# Fitting a nanobody to ComK, one side chain at a time

Near the C-terminus of the Bacillus competence protein ComK, a phenylalanine sits at the end of a helix, with a short loop trailing after it. That helix, the tail and a separate arginine-bearing loop form the site for this nanobody (VHH). All structures and binding outcomes here are computational estimates, and none has been measured.

Target sequence: MHDEDSIHAISNSLMMLLPYKDPLYRTQIHTTQGILYSPKTPLELIKELIISHNFSTYEGRRKAISQKWDLQQNAPIPIDHRRFICAIPTKSPNAWECIWVFYKAIKKIKKGPNKQAILYFCNGDIETLPISYYKMKQQWRKAGNILAQMIMEDFHNGFLY

Starting nanobody: QVQLQESGGGLVQPGGSLRLSCIASGRTSSIIAMGWFRQVPGKERTFVSGIVTIGDRTYYVNSVKGRFTISRDRAKNTVYLQMNSLKPEDTAVYYCAASLEDSRPFYWGQGTQVTVSS

Co-folded model of the target and the binder:
């Protein structure tokens, strides 16, 4: 991925944004087509997606989601609910260790030997993450609930057009 | 594109049951929601029930909760509406609708008449 390339253009193929410790690159981007690298941090990439998809700020969108679904920290952030694109943080977004996982990319989650989350992606990739199985599954379920409610609200209200 | 074909309408006595079916064809992998709307002559179409493809999550208008059940058979690309304890006010043309991820307008079926009278 070129430095000038927009993460917006690959949003439908995103699987994970992993913090990457390197002089030039801050994020290892996992996509259905392969791995890319960005000089931007995972959170900076999330903010960019929100601007490009929603024409809003990360903080405004996070606050609205937290209020509507009574969530505090680490709320999943819907980016494009009609395409099931929702970014799920594994911990506080301000933590340097925070990994972002995308809802639609996950096929299933299994419990690992140390109760960690093993994510099976729809493209066949398998990744073990430094988050408990229970917490990761809870985050995934929250994202699905948010997405489904947004889709149904559009469906219920959109028939008039 | 997507084509929707309803079936299962008919005449039934109050308290009776009907099962509506809606078969989807075409770009069915792009469908994100399907559901049922109904229309009484001279009135606007109104939402009855819907199902979102994520987790097959279901929604109902209050007047049908507990009486109607929406379900989906993924293999057949078919959505069902089981209508129990039917009342005269349920009389309407029932339309199947689908929302696709990349299209704003809904796709609509032709409608199937449900008549509840003694």
């Amino acid at each position: 991925m070129h430095d000038e390339d927009s993460i917006h253009a690959i949003s439908n193929s995103l699987m994970m944004l992993l913090p990457y410790k390197d002089p030039l690159y801050r994020t290892q981007i996992h996509t259905t087509q392969g791995i890319l690298y960005s000089p931007k941090t995972p959170l900076e990439l999330i903010k960019e997606l929100i601007i490009s998809h929603n024409f809003s700020t990360y903080e405004g969108r996070r606050k609205a989601i937290s209020q509507k679904w009574d969530l505090q920290q680490n709320a999943p952030i819907p980016i494009d609910h009609r395409r099931f694109i929702c970014a799920i943080p594994t911990k506080s977004p301000n933590a340097w260790e925070c990994i972002w996982v995308f809802y639609k990319a996950i096929k299933k989650i299994k419990k690992g030997p140390n109760k960690q989350a093993i994510l099976y992606f729809c493209n066949g990739d398998i990744e073990t993450l430094p988050i408990s199985y229970y917490k990761m599954k809870q985050q995934w379920r929250k994202a699905g609930n948010i997405l489904a409610q947004m889709i149904m609200e559009d469906f219920h209200n959109g028939f008039l057009y | 594109q997507v084509q929707l074909q309803e079936s299962g309408g008919g005449l039934v006595q109050p308290g009776g049951s009907l099962r509506l079916s809606c078969i989807a064809s075409g770009r069915t992998s792009s469908i994100i929601a399907m559901g049922w709307f109904r229309q009484v002559p001279g009135k606007e179409r109104t939402f009855v029930s819907g199902i979102v493809t994520i987790g097959d999550r279901t929604y109902y208008v209050n007047s049908v909760k507990g009486r109607f059940t929406i379900s989906r058979d993924r293999a057949k690309n078919t959505v069902y509406l089981q209508m129990n304890s039917l009342k005269p006010e349920d009389t309407a043309v029932y339309y199947c609708a689908a929302s696709l991820e990349d299209s704003r307008p809904f796709y609509w079926g032709q409608g199937t008449q449900v008549t509840v009278s003694s």

Numbering runs sequentially along each chain and follows no antibody scheme. Each step makes one change to the running best, which is initially the starting nanobody.

## 1. M34L

The binder's M34, in CDR1, only grazes ComK's F155. Carrying M34L, the complex is predicted to be about as stable as the running best.

Leucine grazes the same ring, while the binder's R57 stops resting against the target's N145. One medium-sized hydrophobe can probably stand in for another this far from the action. M34 stays.

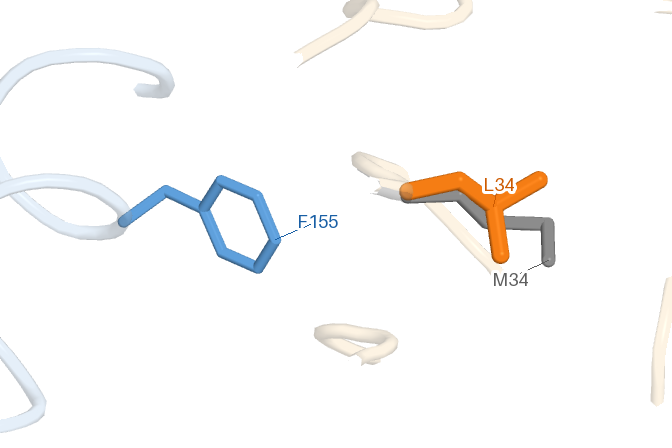
M34L beside ComK's F155, with the old side chain in gray, the new one in orange and target residues in blue. These views use one predicted model apiece and draw its polar contacts as dashes; only those that persist from model to model count as bonds in the text.

## 2. I32A

I32, also in CDR1, lies against the target's R82, F84 and I151, bridging the loop and the helix. The predicted binding verdict on I32A: much worse.

The variant has no reliable docking arrangement, so there are no new contacts to read. Alanine's lone methyl presumably cannot span the hydrophobic gap that isoleucine fills. I32 stays.

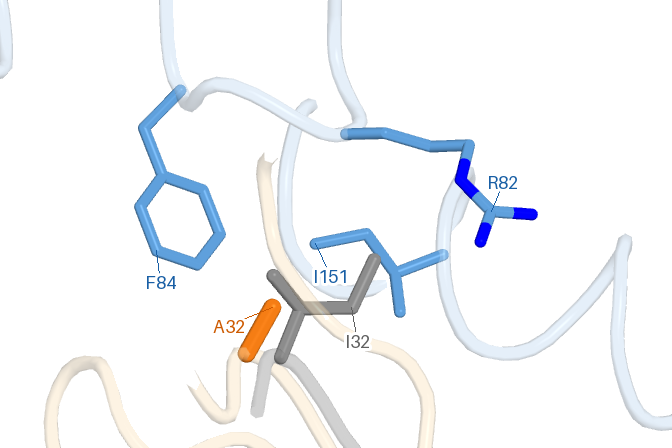
I32A with the target's R82, F84 and I151.

## 3. V52L

V52 in CDR2 nestles against A148, I151 and M152 on the ComK helix. By the model's reckoning, V52L is a far weaker binder than the running best.

No trustworthy placement emerges. Leucine adds just one carbon, but it also branches farther from the backbone, and I suspect the helix is too close to allow that reach. The change is dropped.

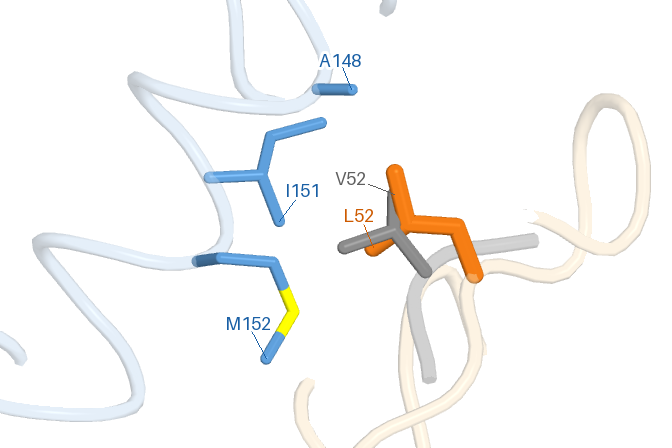
V52L facing ComK's A148, I151 and M152.

## 4. V52F

This step puts an aromatic ring in place of the same valine, against the target's A148, I151 and M152. The computed affinity of V52F comes out far behind the running best.

Again the model cannot settle on a binding mode. Leucine and phenylalanine are both hydrophobic and both larger than valine, so crowding is the simplest explanation for the pair. V52 stays.

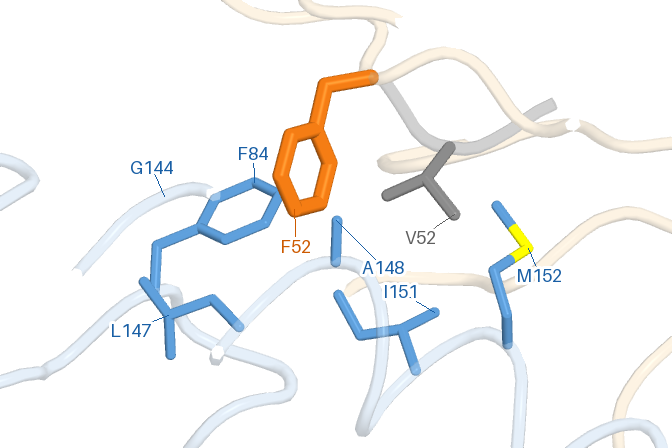
V52F among the target's F84, G144, L147, A148, I151 and M152.

## 5. A33I

The binder's A33, in CDR1, sets its methyl against ComK's F155. A33I is predicted to be neutral for binding.

Isoleucine keeps that contact and reaches the target's I151 and M152 too, while the binder's F106 loses touch with G158 of ComK. There seems to be room here, but the added contact may be offset by small shifts elsewhere. A33 stays.

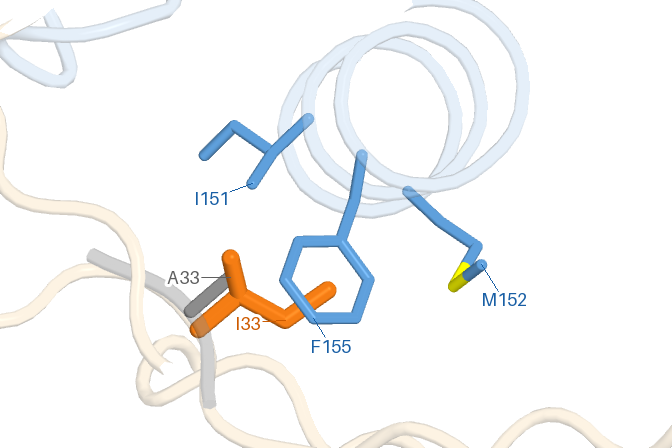
A33I with ComK's I151, M152 and F155.

## 6. E101S

E101 in CDR3 leans on the target's R83. The E101S variant's engagement with ComK likely intensifies, according to the model.

Serine only brushes R82 and R83, so the contacts do not explain the gain. Glutamate beside arginine looks attractive on paper, but this pair shows no salt bridge. Perhaps the carboxylate costs more to strip of water than it earns back. E101S is carried forward as the running best.

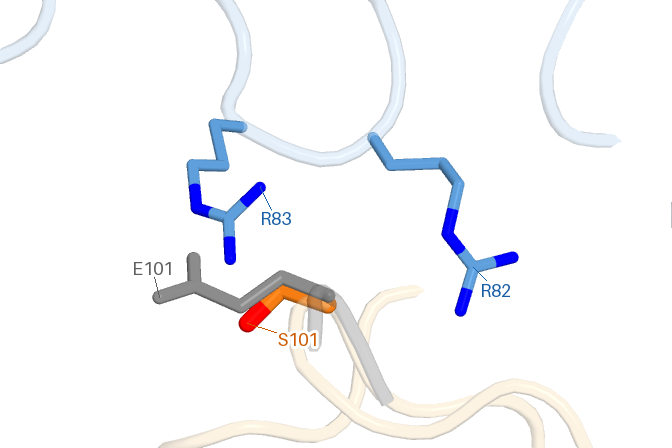
E101S next to the target's R82 and R83.

## 7. P105R

P105 in CDR3 has no consistent contact with ComK. With P105R, the modelled complex appears as stable as the running best.

Arginine just reaches Y161, the target's last residue. It can stack on aromatic rings, but such a glancing encounter is probably worth little. P105 stays.

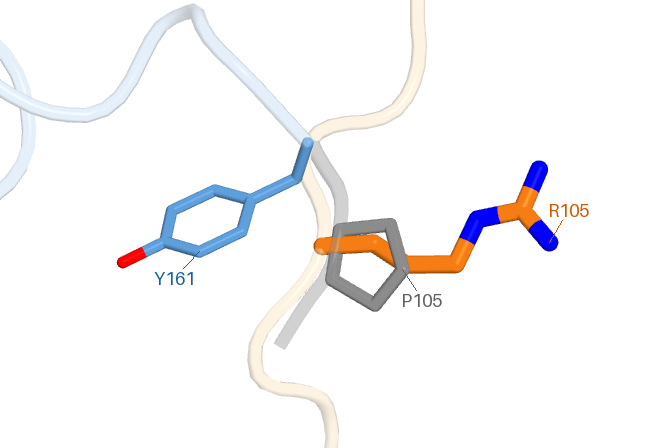
P105R near ComK's Y161.

## 8. V52F

V52F comes up again, now with serine at binder position 101. The valine still sits against the target's A148, I151 and M152. The computed verdict: binding is greatly worsened.

Once more there is no credible docked structure. A change over in CDR3 apparently does nothing to make room for a ring between CDR2 and the helix. V52 stays.

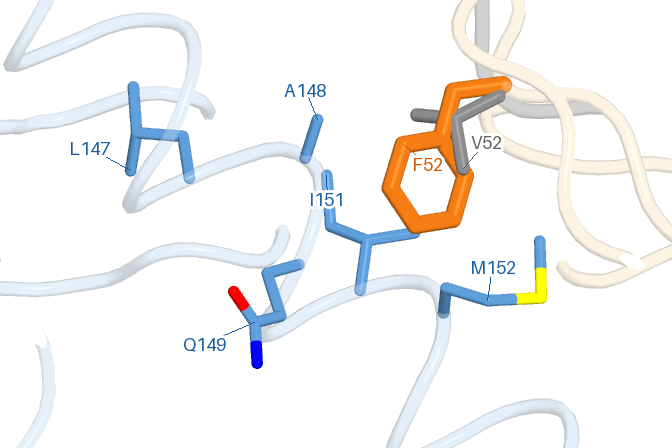
V52F laid onto the earlier design's pose, with the target's L147, A148, Q149, I151 and M152.

## 9. I51V

The binder's I51, in CDR2, makes only faint contact with ComK's M152. The model rates I51V as about as good a binder as the running best.

Valine keeps the faint contact. It also keeps the beta-branched shape, and the missing carbon seems to contribute little to the interface. I51 stays.

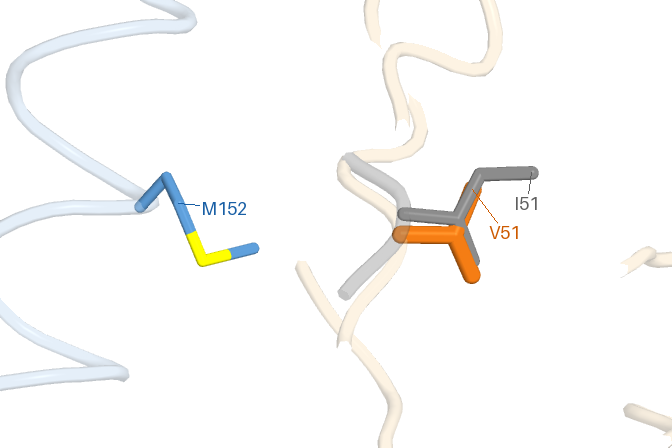
I51V beside the target's M152.

## 10. G35I

G35, at the end of CDR1, is only just within reach of the target's F155. Set against the running best, the predicted affinity of G35I falls far behind.

The variant cannot be placed with confidence. Glycine's slight contact may be misleading, since having no side chain could be what leaves room for ComK's ring. Isoleucine might fill that space or disturb the nanobody's own packing. G35 stays.

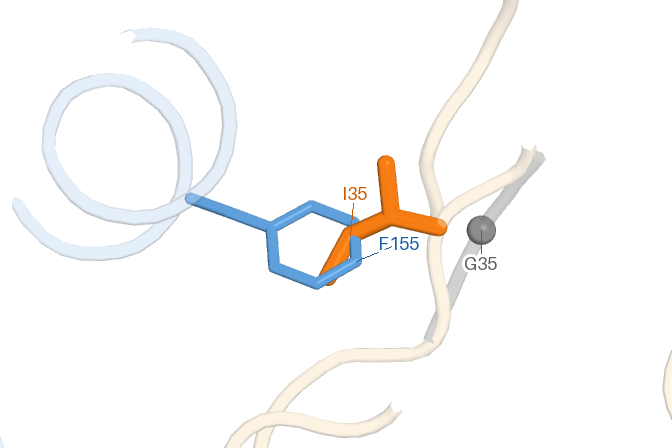
G35I laid onto the earlier design's pose, beside ComK's F155.

## 11. A33Y

This step returns to the binder's A33, whose methyl meets the target's F155. A33Y is predicted to be strongly unfavorable for binding.

No dependable pose results. Since isoleucine is tolerated here, the likely story is limited spare room: enough for a branched aliphatic group, too little for a long, rigid phenol. A33 stays.

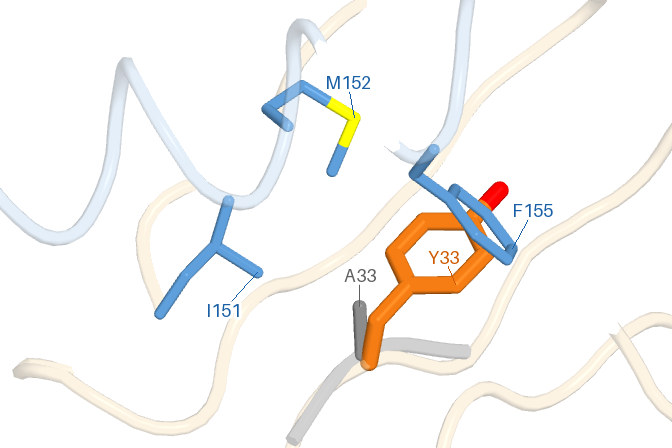
A33Y laid onto the earlier design's pose, with the target's I151, M152 and F155.

## 12. S99A

In the running best, S99 of CDR3 rests against ComK's F155. The S99A variant's modelled engagement with the target fades.

Alanine still touches F155, which points to the missing hydroxyl. That group hydrogen-bonds to the target's R82 in the starting model, although the bond is not evident in the running best at this stage. Loss of polar support for R82, or for CDR3 itself, is a plausible but unproven cause. S99 stays.

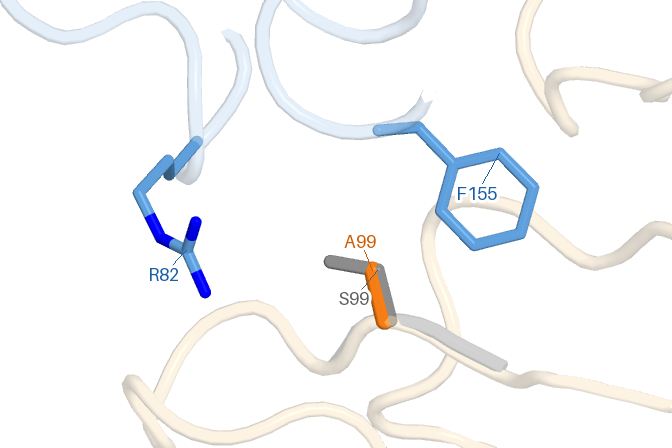
S99A with ComK's R82 and F155.

## 13. F106N

F106 in CDR3 lies across the target's F155, G158 and F159, where the helix gives way to the tail. Carrying F106N, the complex appears more stable in the prediction than the running best.

Asparagine gives up F159 but stays against F155 and G158, and it hydrogen-bonds to the backbone of both. Elsewhere, the binder's F37 picks up ComK's H156 and the binder's P105 settles against Y161, while S99 leaves F155.

The end of a helix exposes backbone groups that lack their usual partners. An amide can satisfy them and a phenyl ring cannot, which probably explains the gain. F106N joins E101S in the running best.

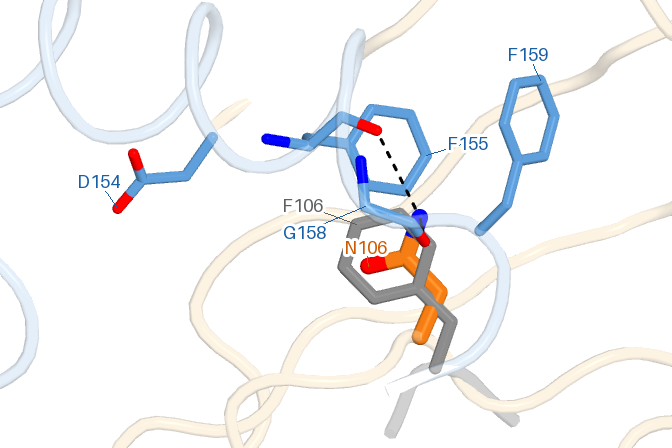
F106N with the target's D154, F155, G158 and F159.

## 14. A97L

A97, at the base of CDR3, is another small binder residue touching ComK's F155. The predicted binding verdict on A97L: worsened.

Leucine still meets F155, but the binder's N106 loses its hydrogen bond to that residue's backbone. The new contacts from F37 to the target's H156 and from P105 to its Y161 also vanish. The extra bulk seems to nudge the helix end out of position. A97 stays.

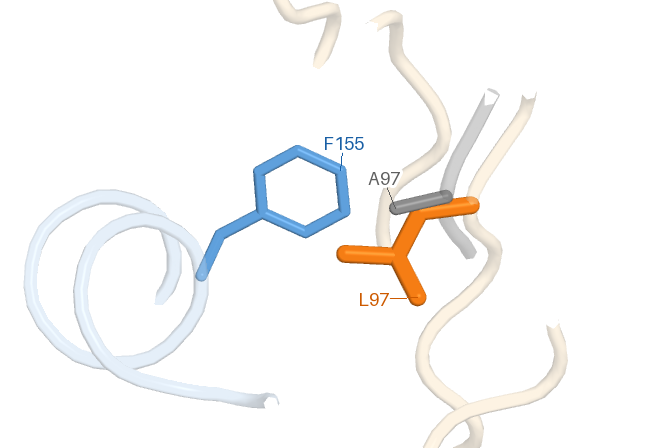
A97L against ComK's F155.

## 15. Y59N

The binder's Y59, in CDR2, covers the target's M152. By the model's estimate, Y59N binds about as well as the running best.

Asparagine still touches M152. The aromatic ring looks dispensable, perhaps because the binder's F47 and V52 also flank that methionine. Y59 stays.

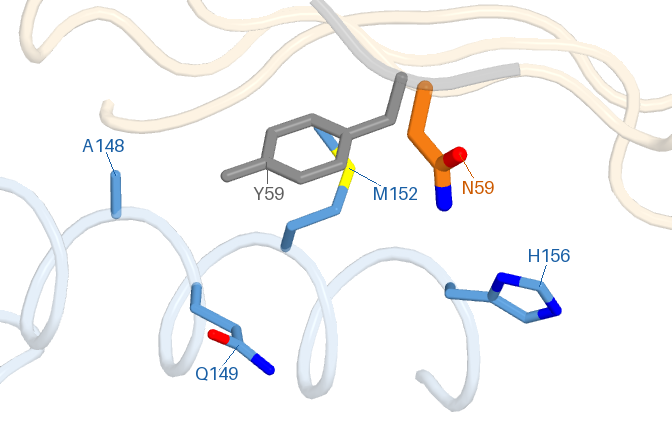
Y59N with the target's A148, Q149, M152 and H156.

## 16. S103E

S103 in CDR3 hydrogen-bonds through its backbone to ComK's R82. The computed affinity of S103E comes out even with the running best.

Glutamate preserves the bond and forms no salt bridge. That makes sense if the main chain does the work here, leaving the side chain fairly free to vary. S103 stays.

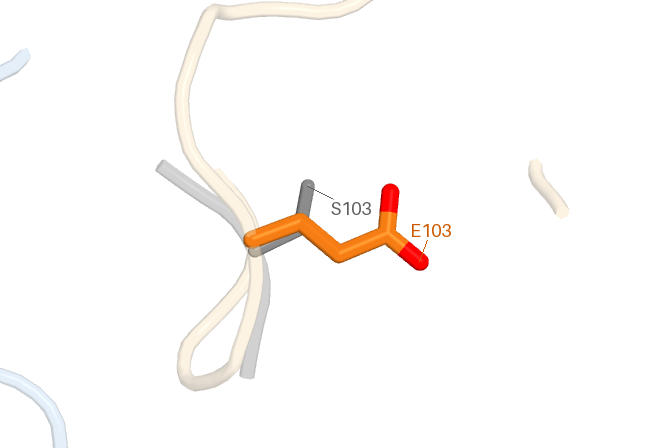
S103E, with no target residue close enough to be drawn.

## 17. P105R

P105R gets another look, now that the binder's proline sits against the target's Y161. The change is computed to be neutral for binding.

Arginine rests on Y161 as well. Either a proline ring or a long arginine side chain can apparently offer the tyrosine a surface, with no advantage from the charge. P105 stays.

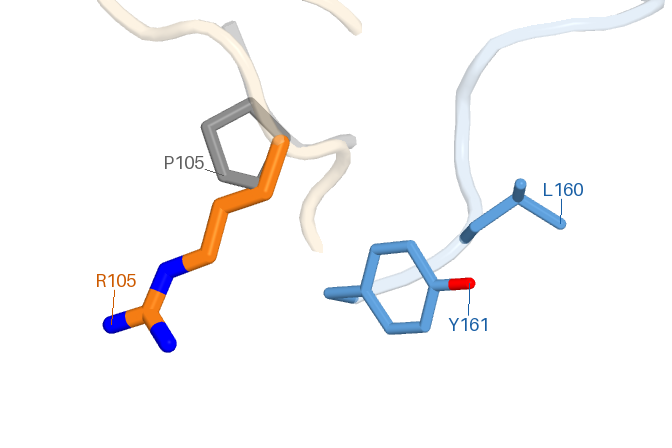
P105R with ComK's L160 and Y161.

## 18. T53R

T53 in CDR2 skims the target's F84. The T53R variant's predicted engagement with ComK remains steady.

Arginine makes fuller contact with F84. The cost of pinning down a long, flexible side chain may cancel what that contact earns. T53 stays.

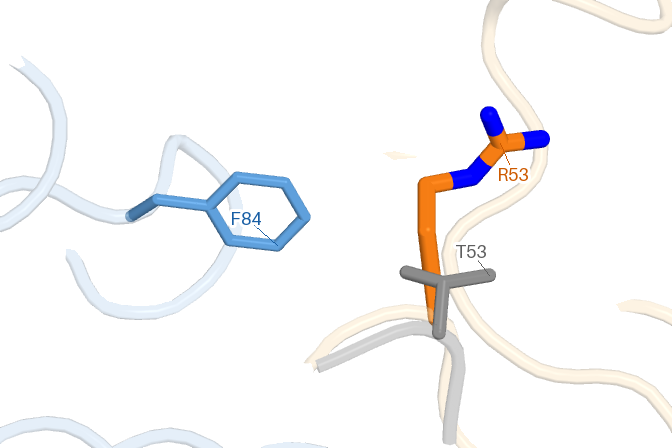
T53R beside the target's F84.

## What ComK wants from a binder

The best design overall carries E101S and F106N, and it is predicted to bind far better than the starting nanobody, with a confidently modelled interface.

Final nanobody: QVQLQESGGGLVQPGGSLRLSCIASGRTSSIIAMGWFRQVPGKERTFVSGIVTIGDRTYYVNSVKGRFTISRDRAKNTVYLQMNSLKPEDTAVYYCAASLSDSRPNYWGQGTQVTVSS

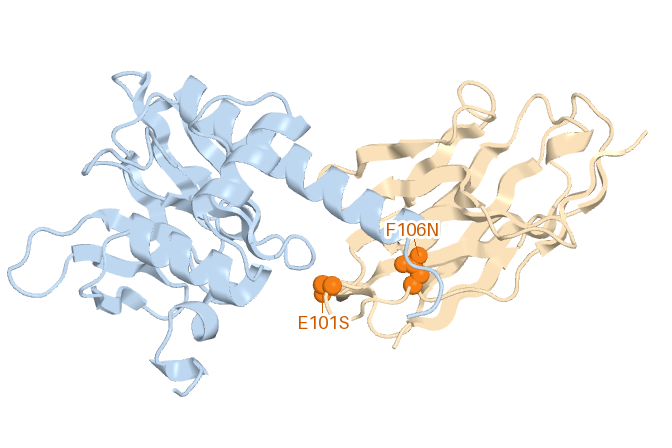
The whole final complex, with ComK in pale blue, the nanobody in pale orange and the side chains that differ from the start as orange spheres.

The predictions favor a close-fitting hydrophobic surface along the ComK helix. That means an isoleucine-sized group at binder position 32, bridging the target's F84 and I151, and a compact valine at 52 against A148, I151 and M152. Around the target's F155, they favor keeping the binder's G35 and A97 small, with alanine or isoleucine at 33. Framework aromatics F37, F47 and W108 cover the target's M152, F155, H156 and F159 between them, though no step tests them.

At the edges, the predictions favor small polar side chains: asparagine at binder position 106 for the exposed backbone of ComK's F155 and G158, serine over glutamate at 101, and serine at 99. In the final model, S99 and the backbones of L100 and S103 hydrogen-bond to the target's R82. The binder's R57 bonds to N145, and its R104 forms a salt bridge with D154 despite lying near the like-charged R82, but neither arginine is tested. Binder positions 34, 51, 53, 59, 103 and 105 accept the changes tried without predicted gain.

What the predictions warn against is trimming the binder's I32, removing the S99 hydroxyl, placing tyrosine at 33, or adding bulk at 35, 52 or 97. On this site, they reward snug fit and well-placed hydrogen bonds more than extra contact.